Biochemist: The target is a DUF6922 domain-containing protein from Bacteroidota: MYFGDYKNFPDVTLNPKLLWEFNLSDFDYSEMRDVVVQRVIERGWPKDWYFILNKYGVEGVKLAIKNLAYLNDKDMIFVSHQFNIPITSMKCYEKKQSVNHTGTPKHFNE

The starting antibody Fv, numbered sequentially along each chain, is: VH: QVQLQESGPGLVKPSQTLSLTCSFSGFSLTTGADDLGWIRQPSGKGLEWLAYINGLGSTLYNPSLKSRLTISKDTSKNQVSLKITSVTAADTAVYFCARDGREGLDYWGQGTLVTVSS VL: DIQMTQSTSSLSASVGDRVTITCRASQRIDGNLAWYQQKPGKAVKLLIYYANSLQSGVPSRFSGSGSGTDYTLTISSLQQEDFATYFCQQDYSKYDTFGQGTKLEIK

Structure prediction before any mutation:
Amino acid sequence: MYFGDYKNFPDVTLNPKLLWEFNLSDFDYSEMRDVVVQRVIERGWPKDWYFILNKYGVEGVKLAIKNLAYLNDKDMIFVSHQFNIPITSMKCYEKKQSVNHTGTPKHFNE
Amino acid sequence: QVQLQESGPGLVKPSQTLSLTCSFSGFSLTTGADDLGWIRQPSGKGLEWLAYINGLGSTLYNPSLKSRLTISKDTSKNQVSLKITSVTAADTAVYFCARDGREGLDYWGQGTLVTVSS
Amino acid sequence: DIQMTQSTSSLSASVGDRVTITCRASQRIDGNLAWYQQKPGKAVKLLIYYANSLQSGVPSRFSGSGSGTDYTLTISSLQQEDFATYFCQQDYSKYDTFGQGTKLEIK
């Protein structure tokens, strides 16, 4: 797993620009886990990944990934591979298949 | 193959509204993954960020100019527009659009000169 | 909000020289700093992001370093095409700010 050494960096902070459309003074990182995880997937750098892994744990990050309604194809494939999450268990993949209105599921190659 | 191109009026009279359009290709502005923004540069001076819009329609403005700025997008045309009201000579500058993503402002247009003059 | 200062506005150098350009933030920005190259009549180019990561297609003679409030751009062996103006930009605050620029000129 990329960033598997995250426990060596327990005091890193998230780049606040990742959440620029939110009012961070009343932002609840626990309630907004899936949003934070999604932004780190979409725009985060290694320090930001270390932050979410220390904050939510590997299992918390994996749960957030499964719950996301949307990720682009590249990010979806990346997190499926890096966290060993079957792509068919991810909500964003399931939603793309239903929008396509086909009898044949689409599968992403890694 | 990401490309951005600004278009604007060239010349605007004081007190009028300046309208700029950025046409882009090679990416989609449909999620929170990317922002499209406007930066300006008066002659011989530094760069000043003006506004961002993301694919979800959220907007952010430079607070020193906020009351005069409006950024909007037309996703069907792959265009982002900026309006600046009540212009003065201080608004004379080259105006750039640029994409802000994981790697910062990774693609810029060539810029369009706008002169505010009577 | 976050003020970015490039203390040198103009720098003269020769082809082959090692050049260092400095940038200071008014507060800690945790490595969230980018470097840009500007030439007249050309689109601005991103060189370095996240303080020390080289953008795709940028020659390896460019490098970035620094942490906290103090950052540098280094060109290890200056080429003719490197004469330009260089800007730093903090990518930490939602309100982006740029340094004033450092113009690199032929000596």

Structural biologist: Every structure and binding outcome here is computed, and none is measured.

Biochemist: What does VH Arg102→Glu do in CDR-H3?

Structural biologist: It sharply reduces predicted binding. The arginine hydrogen-bonds to the backbone of target Ile41 and Glu42, lies against target Arg43 and Trp45, and forms a salt bridge with target Asp75. Glutamate yields no reliable complex, probably because it cannot donate those bonds and repels the aspartate.

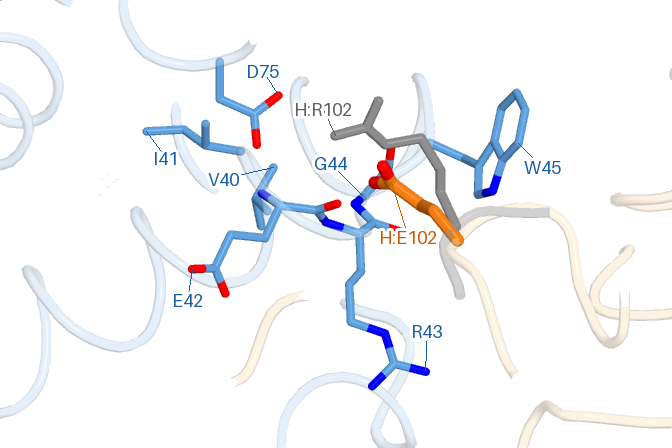
VH Arg102→Glu overlaid on the reference pose, with the old side chain gray, the new one orange, and target residues including Ile41, Glu42, Trp45 and Asp75 blue. The close-ups each come from a single predicted structure, whose polar contacts are dashed; the description keeps to bonds found in a majority of the models.

Biochemist: And next door, VH Glu103→Asp?

Structural biologist: Predicted binding is essentially unchanged. Either acid only grazes target Trp45, so its length seems unimportant. The starting design remains our reference.

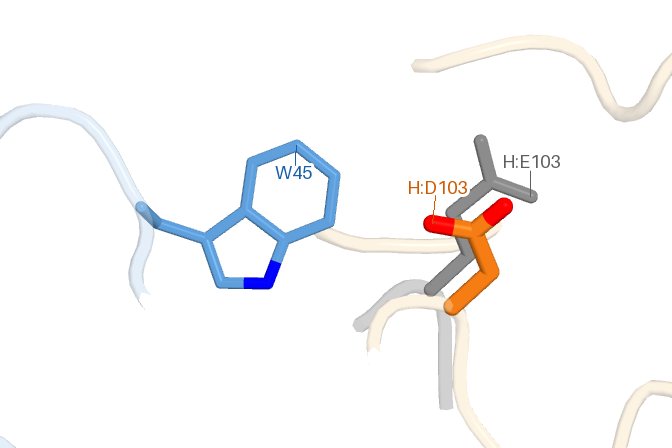
VH Glu103→Asp beside target Trp45.

Biochemist: What about VH Asp35→Pro in CDR-H1?

Structural biologist: Predicted binding is greatly reduced. The aspartate touches and hydrogen-bonds to target Trp20 and pairs with target Arg43. With proline, the antibody cannot be placed confidently. Its rigid ring and missing amide hydrogen may distort the backbone, so the lost contacts need not be the cause.

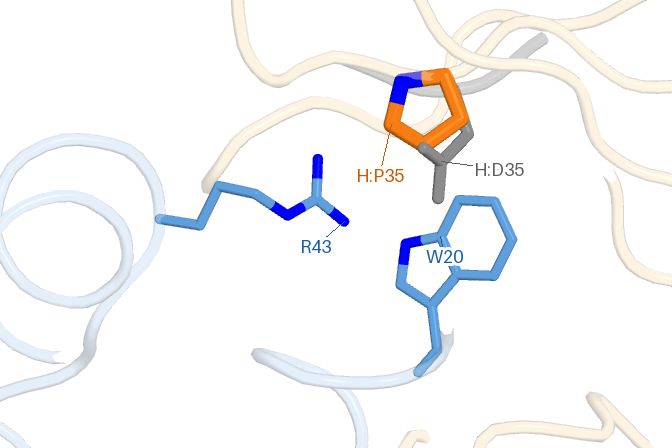
VH Asp35→Pro with target Trp20 and Arg43.

Biochemist: How does VH Gly101→Lys fare in CDR-H3?

Structural biologist: It strongly reduces predicted binding. Glycine sits just within reach of target Arg43, while the lysine candidate has no dependable binding mode. A long, positive side chain plausibly crowds the loop and repels that arginine.

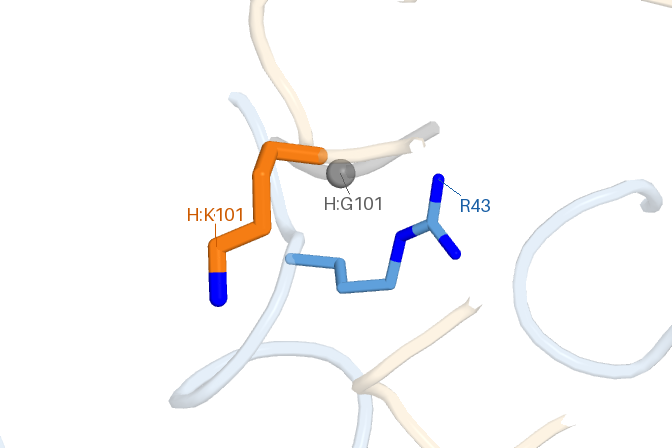
VH Gly101→Lys near target Arg43.

Biochemist: And VL Gly31→Glu, in CDR-L1?

Structural biologist: Predicted binding improves, and this candidate becomes the reference. Glycine has no lasting target contact, whereas glutamate forms a salt bridge with target Lys47, the likely source of the gain. VL Tyr50 also settles against target Pro16's counterpart across the site, target Pro46, and VL Tyr92 against target Asn15.

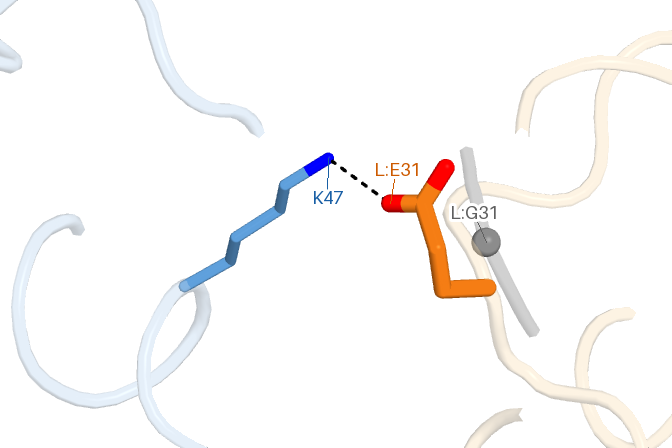
VL Gly31→Glu with target Lys47.

Biochemist: What happens beside it with VL Asp30→Ile?

Structural biologist: Predicted binding is reduced. Isoleucine still rests against target Lys47 but loses the aspartate's salt bridge, suggesting that nonpolar contact cannot replace charge here.

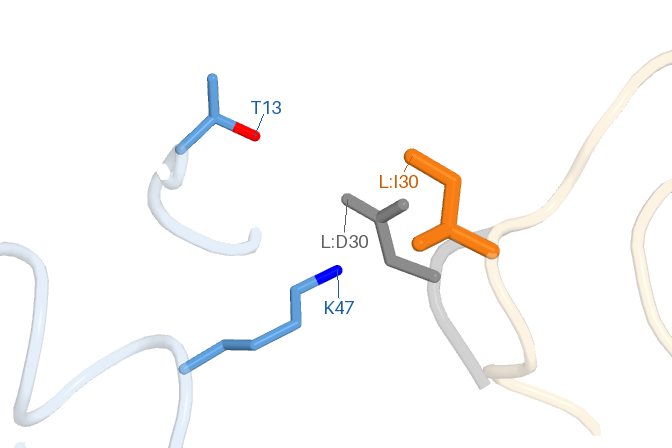
VL Asp30→Ile with target Thr13 and Lys47.

Biochemist: Suppose VH Gly32→Glu in CDR-H1 comes with VH Thr59→His in CDR-H2?

Structural biologist: Together they greatly reduce predicted binding. In the reference, the glycine skims target Arg39, Glu42 and Arg43, and the threonine skims target Trp20. The candidate gives no trustworthy complex. There may be little room at the glycine, but the two effects cannot be separated.

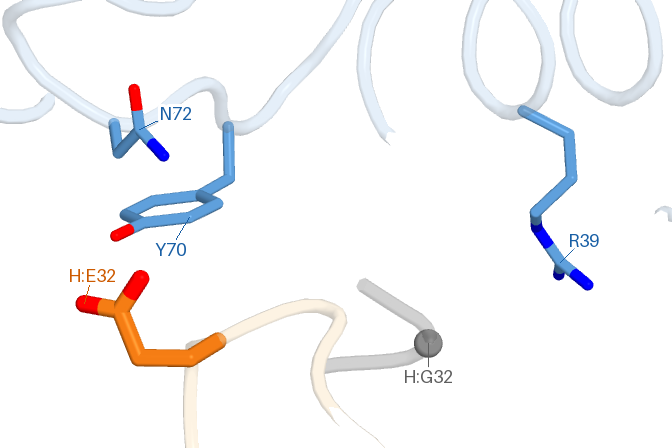
VH Gly32→Glu overlaid on the reference pose, with target Arg39, Tyr70 and Asn72.

Biochemist: What about reversing a CDR-L1 charge with VL Glu31→Lys?

Structural biologist: That reduces predicted binding. The salt bridge to target Lys47 disappears, and the new lysine finds no stable partner. Glutamate outperforms both glycine and lysine, which points to charge pairing.

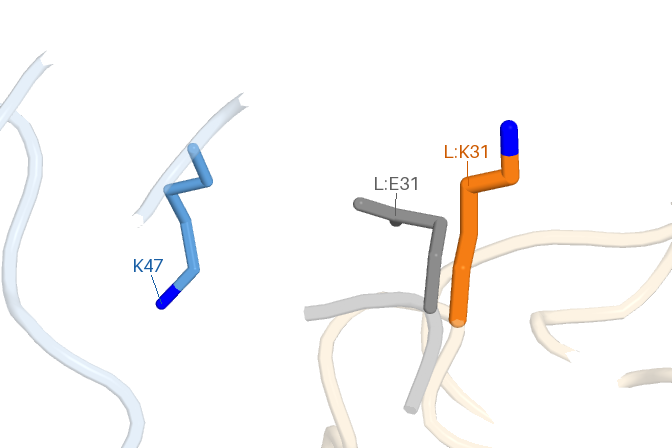
VL Glu31→Lys near target Lys47.

Biochemist: And VH Leu105→Phe in CDR-H3?

Structural biologist: Predicted binding is improved, so phenylalanine joins the reference. Neither side chain consistently touches the target. Elsewhere, VH Tyr52 gains packing and a hydrogen bond with target Lys17, and the VH Gly101 backbone bonds to target Arg43. The effect looks indirect, perhaps through the larger ring supporting the loops.

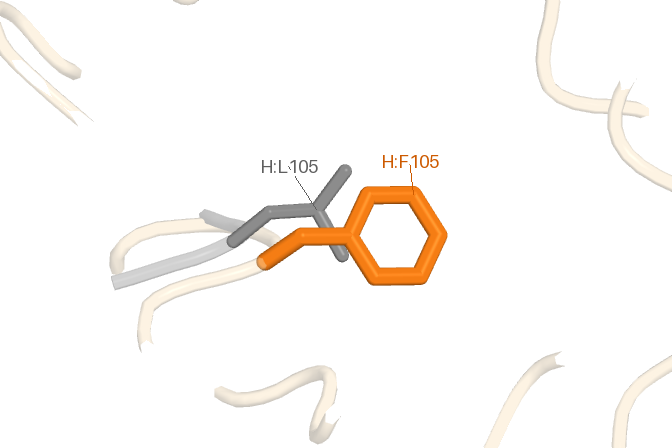
VH Leu105→Phe, with no target residue close enough to draw.

Biochemist: Does VH Thr59→Val in CDR-H2 matter?

Structural biologist: Predicted binding stays about the same, and the reference keeps threonine. These similarly shaped residues both just brush target Trp20, so the hydroxyl appears dispensable.

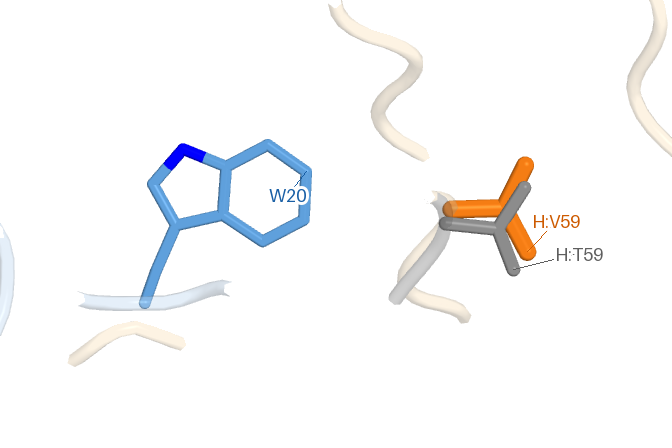
VH Thr59→Val beside target Trp20.

Biochemist: What of VH Ala33→Gly in CDR-H1 plus VL Asn32→Gln in CDR-L1?

Structural biologist: The reduction in predicted binding is large. Alanine's packing against target Glu42 gives way to a glycine backbone bond with target Arg43. The longer glutamine hydrogen-bonds to target Lys47 instead of target Asn15. The VL Glu31 salt bridge is lost, as are backbone bonds from VH Gly101 to target Arg43 and VL Asp91 to target Asn15. The new bonds apparently do not compensate, though either substitution could be responsible.

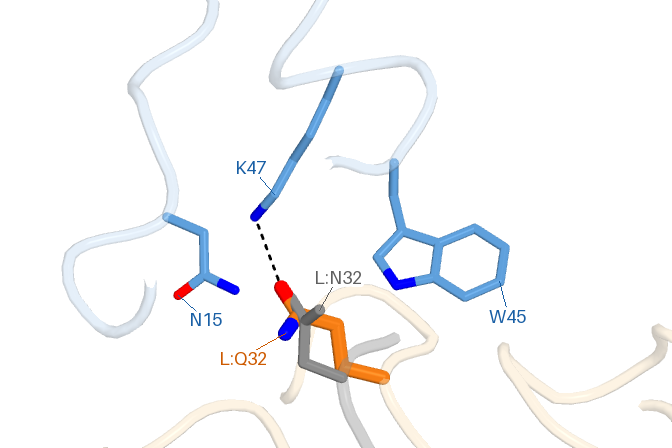
VL Asn32→Gln with target Asn15, Trp45 and Lys47.

Biochemist: Back in CDR-H1, how about VH Asp35→Ile?

Structural biologist: Predicted binding is roughly unchanged, and aspartate stays. Isoleucine gives up the hydrogen bond to target Trp20 and the salt bridge to target Arg43, but still lies against the tryptophan, while VH Ala33 gains contact with the arginine. Packing may offset the polar losses, which fits a backbone explanation for proline.

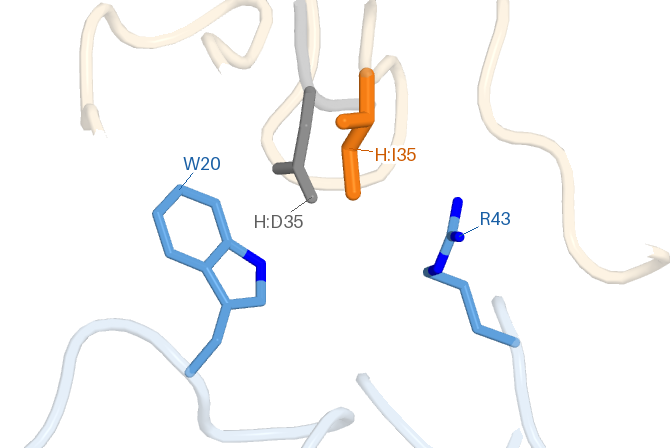
VH Asp35→Ile with target Trp20 and Arg43.

Biochemist: What does VH Arg102→Glu do in the current reference?

Structural biologist: Again, predicted binding is sharply reduced. No convincing complex emerges without the arginine's bonds to target Ile41, Glu42 and Asp75. The retained substitutions evidently cannot cover for this charge reversal.

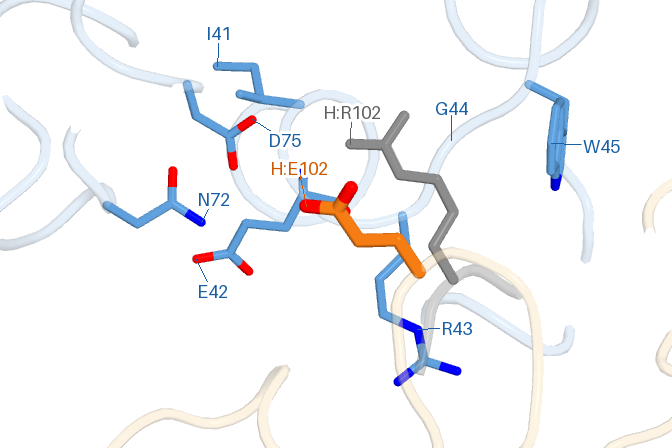
VH Arg102→Glu among target residues including Ile41, Glu42, Arg43, Trp45 and Asp75.

Biochemist: And VL Asp91→Phe in CDR-L3?

Structural biologist: There is no clear change in predicted binding, so the reference stands. Phenylalanine loses the salt bridge to target Lys17 but keeps the packing against it and the backbone bond to target Asn15. The charge seems optional.

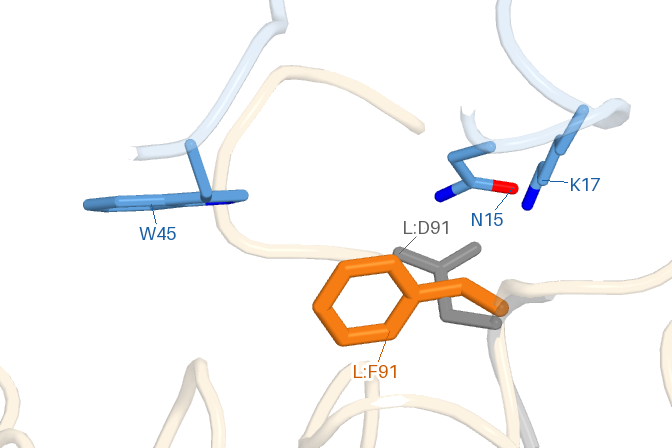
VL Asp91→Phe with target Asn15, Lys17 and Trp45.

Biochemist: How about VH Asp34→Glu in CDR-H1 with VL Asp96→Ala in CDR-L3?

Structural biologist: The pair improves predicted binding, and both enter the reference. Either acid at VH 34 only grazes target Arg43, and alanine forfeits a salt bridge to target Lys17. Meanwhile, the VH Gly32 backbone replaces that of VH Gly101 in bonding to target Arg43, and VH Asn54 gains a hydrogen bond to target Glu21. The substituted residues' own contacts do not explain the gain, and neither can be credited alone.

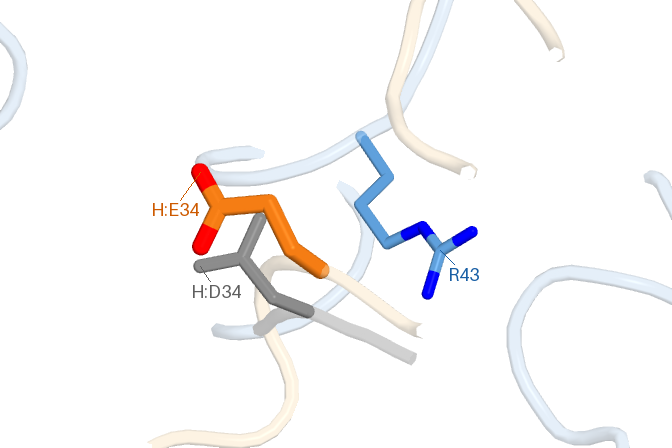
VH Asp34→Glu near target Arg43.

Biochemist: What follows from VH Ala33→Asp and VL Asp91→Trp, in those same loops?

Structural biologist: Greatly reduced predicted binding. The original residues contact target Glu42, Asn15 and Lys17, but this candidate has no reliable placement. The new aspartate might repel target Glu42, or tryptophan might be too bulky where phenylalanine fits.

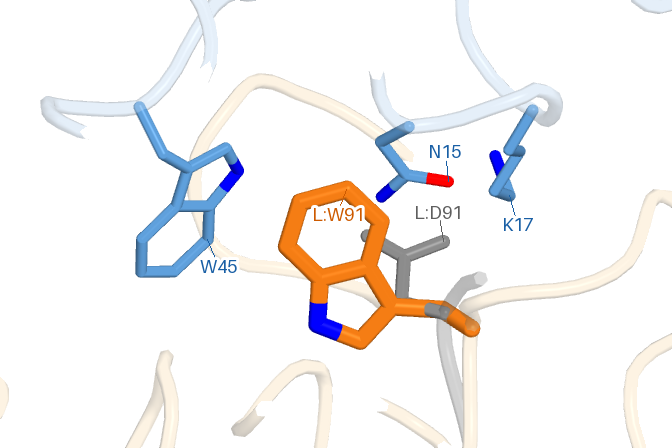
VL Asp91→Trp with target Asn15, Lys17 and Trp45.

Biochemist: And VH Leu60→Phe in CDR-H2 with VH Gly101→Ser in CDR-H3?

Structural biologist: Predicted binding is reduced. Phenylalanine meets target Trp20 as leucine does, and serine, like glycine, hardly reaches target Arg43. However, VH Gly32 loses its bond to that arginine, and VH Tyr52 loses its hold on target Lys17. Either added bulk could be shifting the loops.

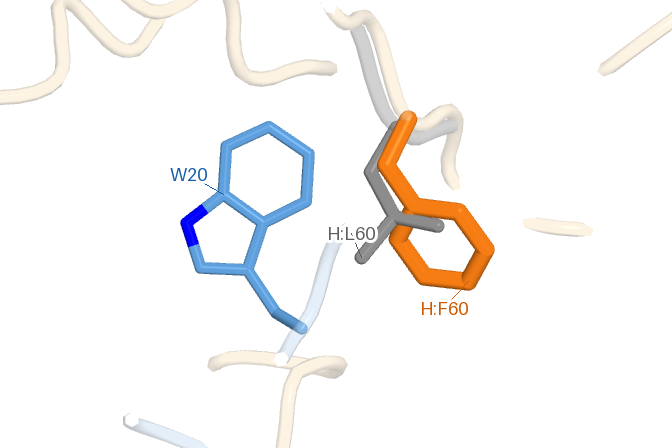
VH Leu60→Phe beside target Trp20.

Biochemist: What does VL Asn32→Lys do in CDR-L1?

Structural biologist: It reduces predicted binding. Lysine gains a salt bridge to target Asp48 but touches target Asn15 without hydrogen-bonding to it. VL Asp91 and VL Tyr92 lose their contacts with that asparagine, and VL Asp30 loses packing against target Lys47. One new charge pair seems worth less than this network.

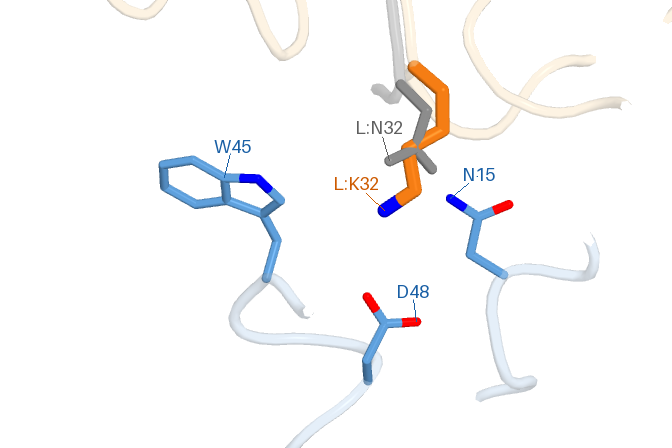
VL Asn32→Lys with target Asn15, Trp45 and Asp48.

Biochemist: Which candidate is best overall?

Structural biologist: The one carrying VH Asp34→Glu, VH Leu105→Phe, VL Gly31→Glu and VL Asp96→Ala. Its modelled interface is confident, and its predicted binding is greatly improved over the start: VH: QVQLQESGPGLVKPSQTLSLTCSFSGFSLTTGAEDLGWIRQPSGKGLEWLAYINGLGSTLYNPSLKSRLTISKDTSKNQVSLKITSVTAADTAVYFCARDGREGFDYWGQGTLVTVSS VL: DIQMTQSTSSLSASVGDRVTITCRASQRIDENLAWYQQKPGKAVKLLIYYANSLQSGVPSRFSGSGSGTDYTLTISSLQQEDFATYFCQQDYSKYATFGQGTKLEIK

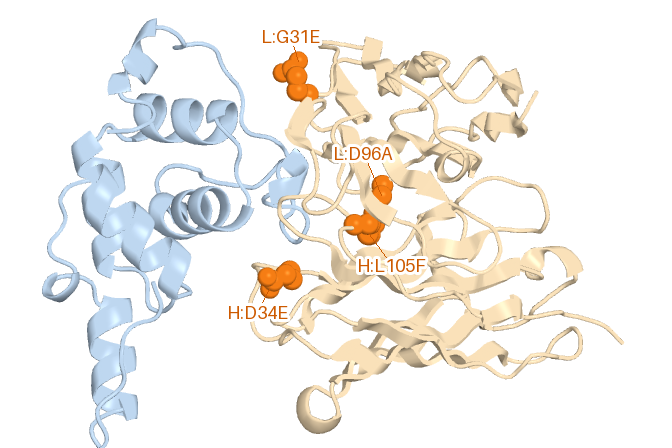
The final complex, with the target pale blue, the binder pale orange, and side chains differing from the start as orange spheres.

Biochemist: So what does this target want from a binder?

Structural biologist: The predictions favor arginine at VH 102, reaching the target's backbone and its Asp75, and acids at VL 30 and 31 facing target Lys47. They favor asparagine at VL 32 for target Asn15, phenylalanine as apparent support at VH 105, and VH Glu34 together with VL Ala96. In the final model, VH Asp100 also pairs with target Lys17 and Arg43, VH Tyr52 and Leu60 cover target Trp20, and VL Tyr49 and Tyr50 cover target Trp45, though no candidate isolates their contributions.

Some salt bridges look replaceable, since VH 35 tolerates isoleucine and VL 91 phenylalanine. The predictions argue against charge reversal at VH 102 or VL 31, isoleucine at VL 30, proline at VH 35, and longer side chains at VL 32. They also favor keeping VH Gly101 and, on evidence from paired substitutions only, VH Gly32 and Ala33.